Reshaping a helical minibinder against a PTS sugar transporter subunit IIA

A histidine on a strand, set among helices and loops bearing both greasy and charged side chains, was the most distinctive residue of this site. The target was PTS sugar transporter subunit IIA from unclassified Ignavibacteriota, possibly a single domain of it.

Target sequence: MKKISEILNEKCIILNSELNDKDEIIEKLVELATKSGNITNTSKVLEEVFVRENLMSTGIGNNIAIPHTKSEDIKELTAAMITLSKPVNFDSLDGKKVSIVFLILSNSEELGLHIKALSKISKILNNRSFFGDILNVSKNAEVIELFDNFEN

Starting binder: SKEEEVEELERLLEEIAELIVEFFREETGGRKPDAVKALRKSGKFGIADAVKRYKKAIKDVDDPEERKKLRKAALDLFEDMMMRFFNFLLNQ

All structures and binding effects described here came from computer prediction, and none was measured in a laboratory. The 92-residue binder met the target through helices 1 and 3. Each step made substitutions in the best binder so far, called the parent sequence.

Step 1. Basically, methionine in place of Phe23, aspartate in place of Glu26 and glutamate in place of Lys72 pushed predicted binding sharply downward. On helix 1, Met23 kept the ring's contact with the target's Lys116 but lost Ser119, and Asp26 made no lasting contact. On helix 3, Glu72 gave up a hydrogen bond to the backbone of the target's Lys70. Either loss could have contributed.

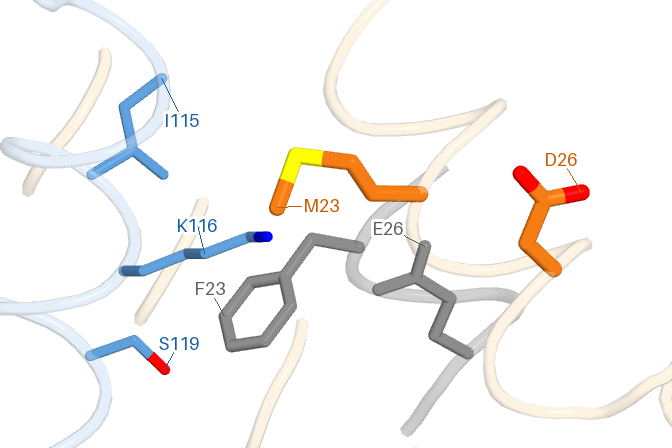
Methionine in place of Phe23 and aspartate in place of Glu26, with old side chains gray, new ones orange and the target's Ile115, Lys116 and Ser119 blue. Only one of the repeated predictions is pictured each time, with dashes for its possible hydrogen bonds; the text counts only contacts that most of the models share.

Step 2. With tyrosine in place of Glu27, lysine in place of Leu77 and alanine in place of Glu79, the modelled complex was likely far looser than the parent's. No reliable pose emerged. The original glutamates had formed salt bridges with the target's Lys123 and Lys70, and Leu77 had rested against its Leu55 and Met56. Removing both acids while putting a charge beside greasy residues plausibly explained the result.

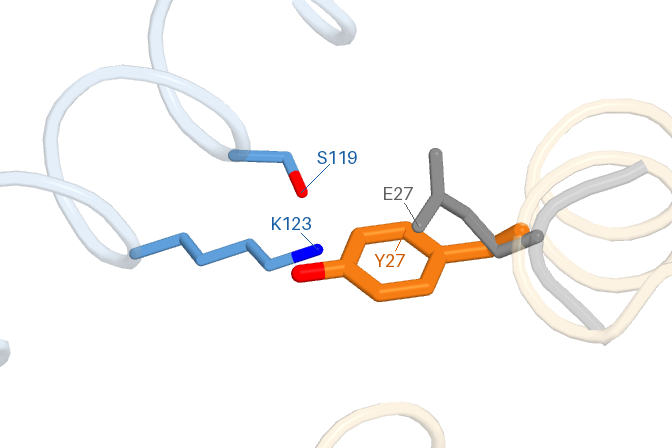
Tyrosine in place of Glu27, overlaid on the parent's pose, with the target's Ser119 and Lys123.

Step 3. Tyrosine in place of Phe23, phenylalanine in place of Lys68 and tyrosine in place of Leu77 brought a large regression in predicted binding. Tyr23 still met the target's Lys116 and Ser119, while Phe68 found no stable partner. Tyr77 kept the target's Met56 but lost Leu55. These modest changes did not explain so large a drop.

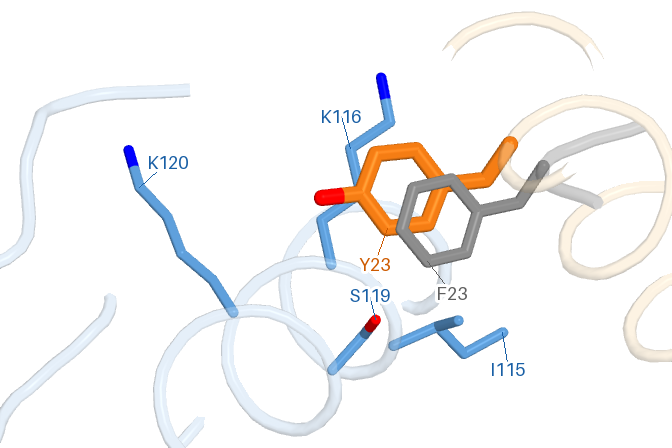
Tyrosine in place of Phe23, with the target's Ile115, Lys116, Ser119 and Lys120.

Step 4. In the presence of phenylalanine in place of Ile20, computed binding appeared enhanced. Both side chains reached from helix 1 to the target's Ile115, and the binder's Met83 now also touched the target's Leu118. The larger ring probably filled this hydrophobic region more fully. The variant became the parent sequence.

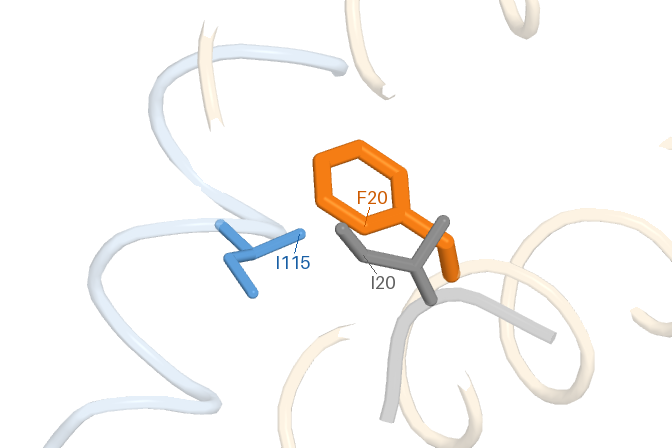
Phenylalanine in place of Ile20, with the target's Ile115.

Step 5. Putting histidine in place of Arg84 left the parent sequence as the better predicted binder. Both residues lay against the target's Leu93 from helix 3, so the contacts offered no clear explanation.

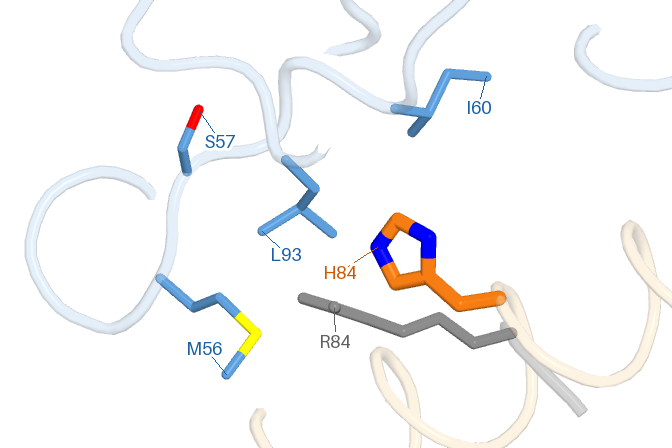
Histidine in place of Arg84, with the target's Met56, Ser57, Ile60 and Leu93.

Step 6. Glutamine in place of Arg84 pushed predicted binding downward. The contact with the target's Leu93 survived, and the binder's Glu27 came to rest against the target's Lys123. Histidine and glutamine are both shorter than arginine and usually uncharged, so reach or charge may have mattered in this parent.

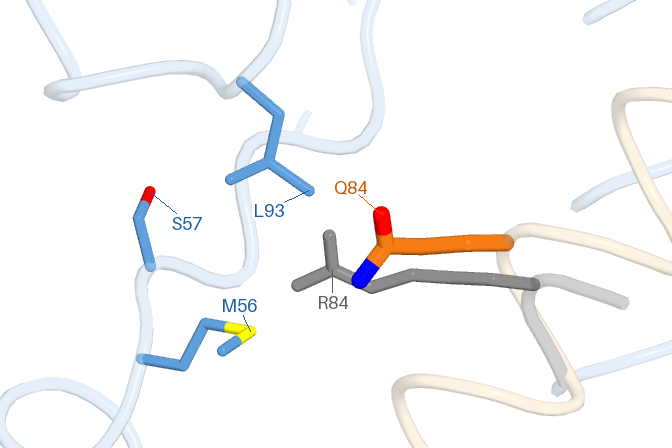
Glutamine in place of Arg84, with the target's Met56, Ser57 and Leu93.

Step 7. The complex bearing tyrosine in place of Glu26, leucine in place of Ala73 and proline in place of Leu77 was predicted to be much looser than the parent's. It could not be posed reliably. Previously, Glu26 had grazed the target's Lys116, and Ala73 and Leu77 had touched its Leu55. Proline disrupts helical hydrogen bonding, which made it the leading suspect, although it was not tried alone.

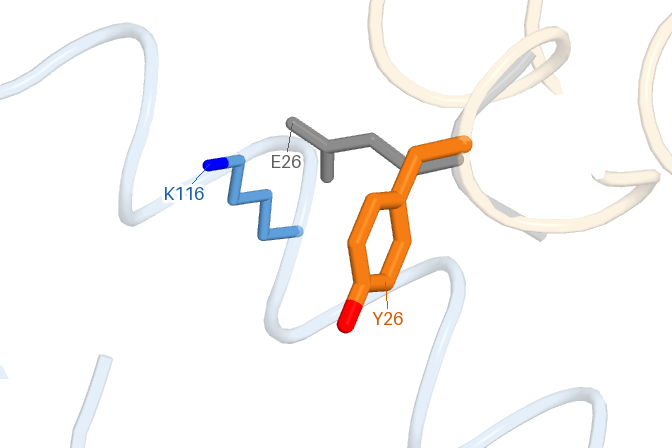
Tyrosine in place of Glu26, overlaid on the parent's pose, with the target's Lys116.

Step 8. Tyrosine in place of Asp80 marked a regression in computed binding. On helix 3, the aspartate had formed a salt bridge with the target's Arg52 and touched Met56, whereas the ring reached Ile60, His68 and Leu118. The binder shifted, and its Glu15, Ile16 and Leu19 all left the target's Leu111. Its Arg53 gained contacts with the target's Leu55 and Met56, but its Glu66 approached the like-charged target Glu47. The ring seemingly won new partners at the cost of helix 1's seating.

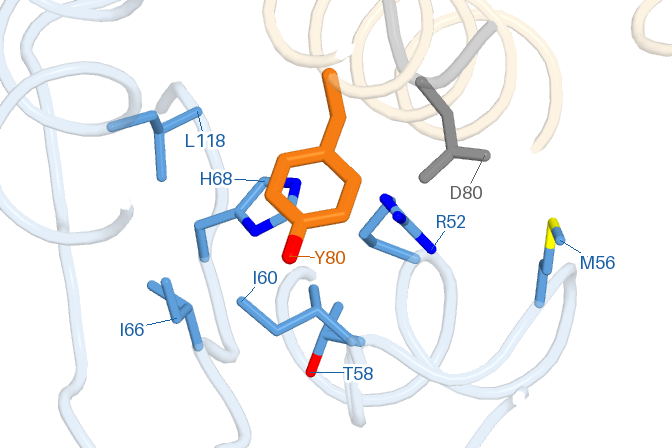
Tyrosine in place of Asp80, with target residues including Arg52, Ile60, His68 and Leu118.

Step 9. With methionine in place of Leu12, phenylalanine in place of Leu19 and methionine in place of Glu79, modelled binding appeared diminished. Position 12 stayed clear of the target. Phe19 gained the target's Lys116 but lost Leu111, which the binder's Glu15 also left. Met79 traded the salt bridge with the target's Lys70 for contact with Leu111, His114 and Ile115. The added hydrophobic contact apparently did not repay these losses.

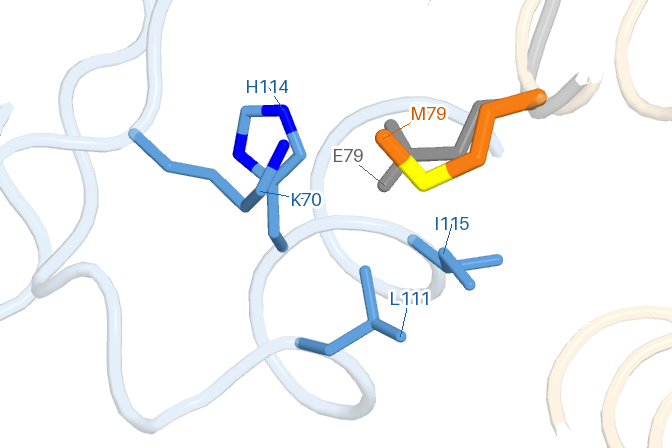
Methionine in place of Glu79, with the target's Lys70, Leu111, His114 and Ile115.

Step 10. Given glutamate in place of Asp76, tyrosine in place of Leu77 and methionine in place of Asp80, the parent sequence remained the stronger predicted binder. The longer Glu76 kept the salt bridge with the target's Lys70 and took over the one with Arg52 from position 80. Tyr77 moved from the target's Leu55 to Met56, and Met80 met Met56 and Thr58. Crowding around that methionine was a possible cause.

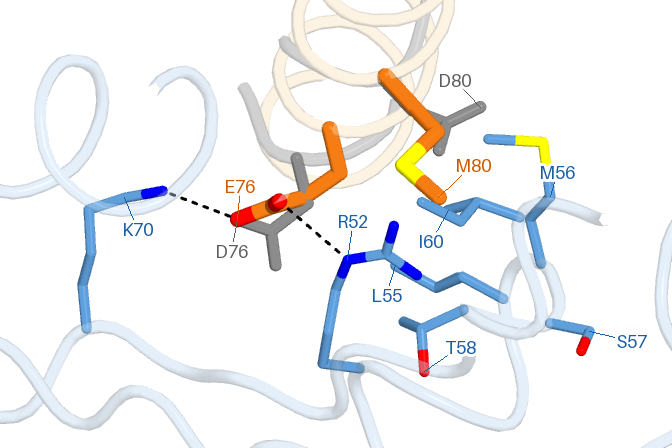
Glutamate in place of Asp76 and methionine in place of Asp80, with target residues including Arg52, Met56, Thr58 and Lys70.

Step 11. Arginine in place of Lys72, glycine in place of Asp80 and phenylalanine in place of Met83 pushed predicted binding sharply upward. Lys72 had only brushed the target's Thr69 and Lys70, but arginine hydrogen-bonded to Thr69 and the Lys70 backbone and formed a salt bridge with Glu48. Met83 had touched the target's Leu118 and Ser119, while Phe83 nestled among Ile60, Ile66, His68 and Leu118. Gly80 surrendered the salt bridge with the target's Arg52, perhaps leaving room for that ring to settle. Elsewhere, the binder's Glu27 exchanged its salt bridge with the target's Lys123 for a backbone hydrogen bond and close contact. No substitution could be credited alone, and all three joined Phe20 in the parent sequence.

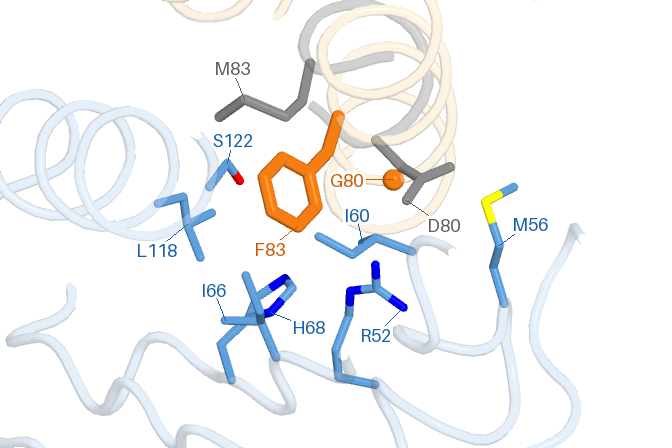
Phenylalanine in place of Met83 and glycine in place of Asp80, with target residues including Arg52, Ile60, Ile66, His68 and Leu118.

Step 12. With aspartate in place of Glu15, the modelled complex was likely about as tight as the parent's. The shorter side chain only skimmed the target's Leu111, suggesting that this helix 1 contact contributed little. Glu15 was retained.

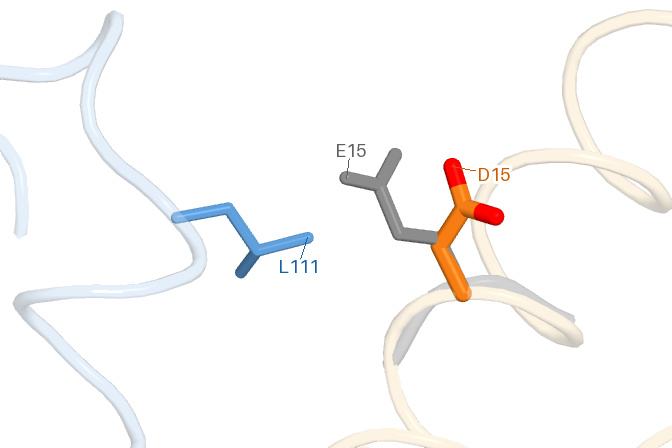
Aspartate in place of Glu15, with the target's Leu111.

Step 13. Histidine in place of Arg84, tried in the current parent, brought essentially no change in predicted binding. Arginine now touched the target's Met56 and Leu93 and hydrogen-bonded to the Ser57 backbone. Histidine did the same and added Ile60. The contrast with step 5 suggested that a substitution's effect depended on its surroundings. Arg84 stayed.

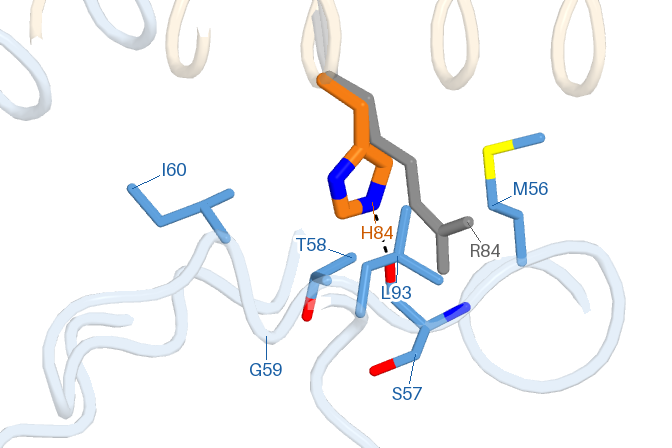
Histidine in place of Arg84, with target residues including Met56, Ser57, Ile60 and Leu93.

Step 14. In the presence of arginine in place of Leu90, computed binding appeared weaker. Near the end of helix 3, arginine kept leucine's contacts with the target's Ser122 and Lys123 and added hydrogen bonds to Ser122 and the Ser119 backbone. However, the binder's Phe83 lost the target's His68, and its Glu27 lost contact with Ser119 and the hydrogen bond to Lys123. A positive charge beside that lysine may also have been costly.

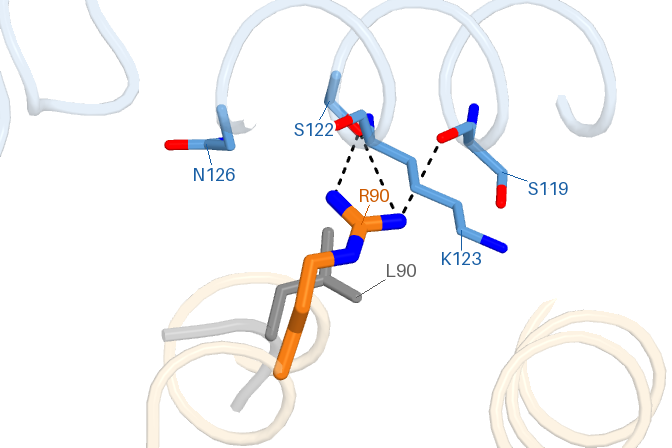
Arginine in place of Leu90, with the target's Ser119, Ser122, Lys123 and Asn126.

Step 15. Tryptophan in place of Phe20, valine in place of Gly80 and methionine in place of Phe86 left the parent sequence ahead in predicted binding. Trp20 reached the target's Leu118 as well as Ile115, Val80 pressed against Arg52, Leu55 and Met56, and Met86 kept Ser119. Yet the binder's Glu15, Ile16 and Phe23 lost the target's Leu111, Ile115 and Ser119, respectively. Extra bulk may have unseated helix 1.

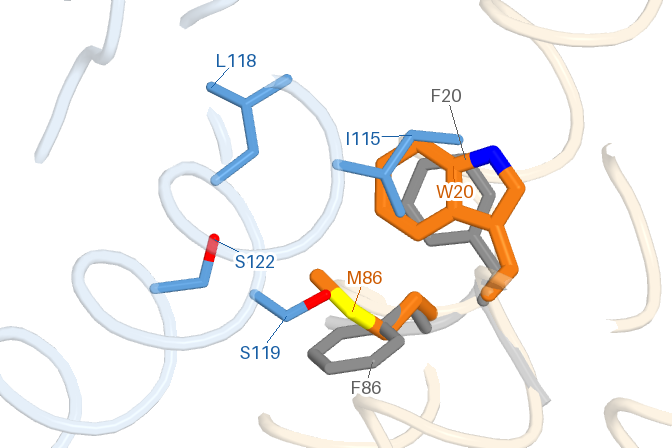
Tryptophan in place of Phe20 and methionine in place of Phe86, with the target's Ile115, Leu118, Ser119 and Ser122.

Step 16. Aspartate in place of Glu26, histidine in place of Phe83 and lysine in place of Leu90 drove predicted binding far downward. No dependable pose was found. Glu26 had been peripheral, but a polar ring probably suited the largely greasy pocket of Phe83 poorly, and Lys90 again put a positive charge where leucine had met the target's Lys123.

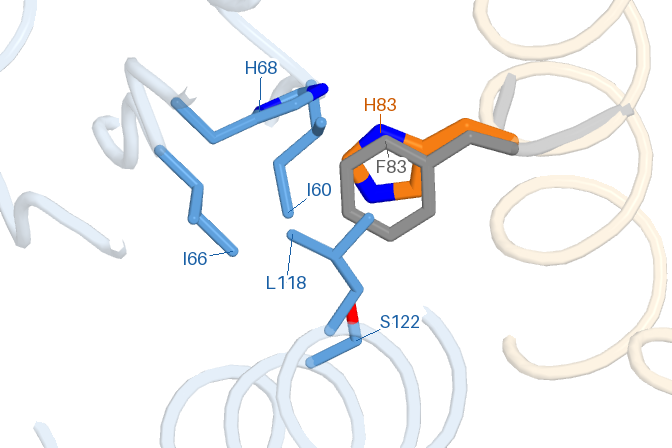
Histidine in place of Phe83, overlaid on the parent's pose, with the target's Ile60, Ile66, His68, Leu118 and Ser122.

Step 17. The complex bearing serine in place of Phe86 was predicted to be looser than the parent's. The small side chain no longer reached the target's Ser119 from helix 3. The binder's Leu90 also lost the target's Ser122, and its Asn91 lost a hydrogen bond to Asn62, although Glu27 regained its salt bridge with Lys123. The ring had probably supported this end of the interface.

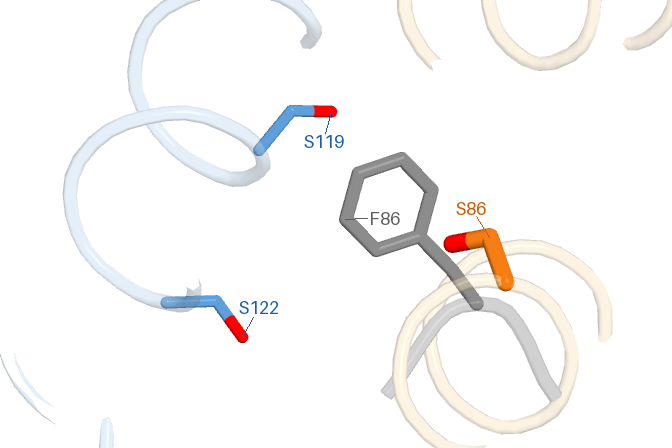
Serine in place of Phe86, with the target's Ser119 and Ser122.

The best design overall came from step 11. It carried Phe20, Arg72, Gly80 and Phe83, had a confidently modelled interface, and was predicted to bind far better than the starting binder.

Final binder: SKEEEVEELERLLEEIAELFVEFFREETGGRKPDAVKALRKSGKFGIADAVKRYKKAIKDVDDPEERKKLRRAALDLFEGMMFRFFNFLLNQ

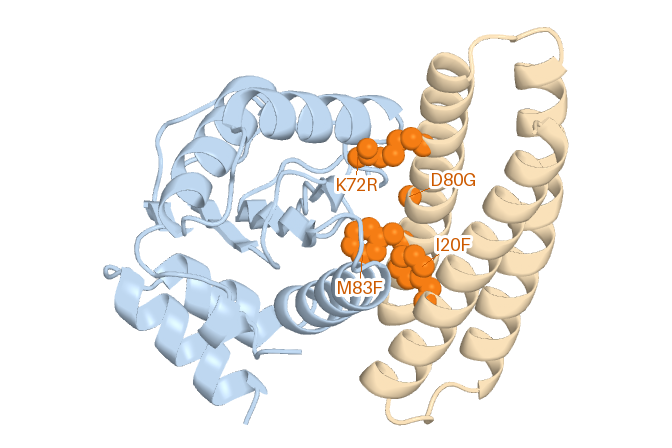
The whole final complex, with the target pale blue, the binder pale orange and side chains that differ from the start as orange spheres.

The predictions favored hydrophobic side chains on helix 1, with Ile16, Leu19, Phe20 and Phe23 along the target's surface from Leu111 to Ser119. On helix 3, they favored a combination of phenylalanine at 83 in the pocket around the target's His68, glycine at 80, and arginine at 72 facing the target's Glu48 and Thr69. Phe86 and Leu90 were best kept large and nonpolar. Around these, acidic Asp76 and Glu79 paired with the target's Lys70, Asn87 and Asn91 supplied hydrogen bonds, and position 84 accepted arginine or histidine in the final setting.

The predictions disfavored tyrosine at 80, positive charge at 90 and serine at 86. On the weaker evidence of combined substitutions, they also argued against other enlargements at 80, histidine at 83, removal of the acid at 79, and lysine, tyrosine or proline at 77.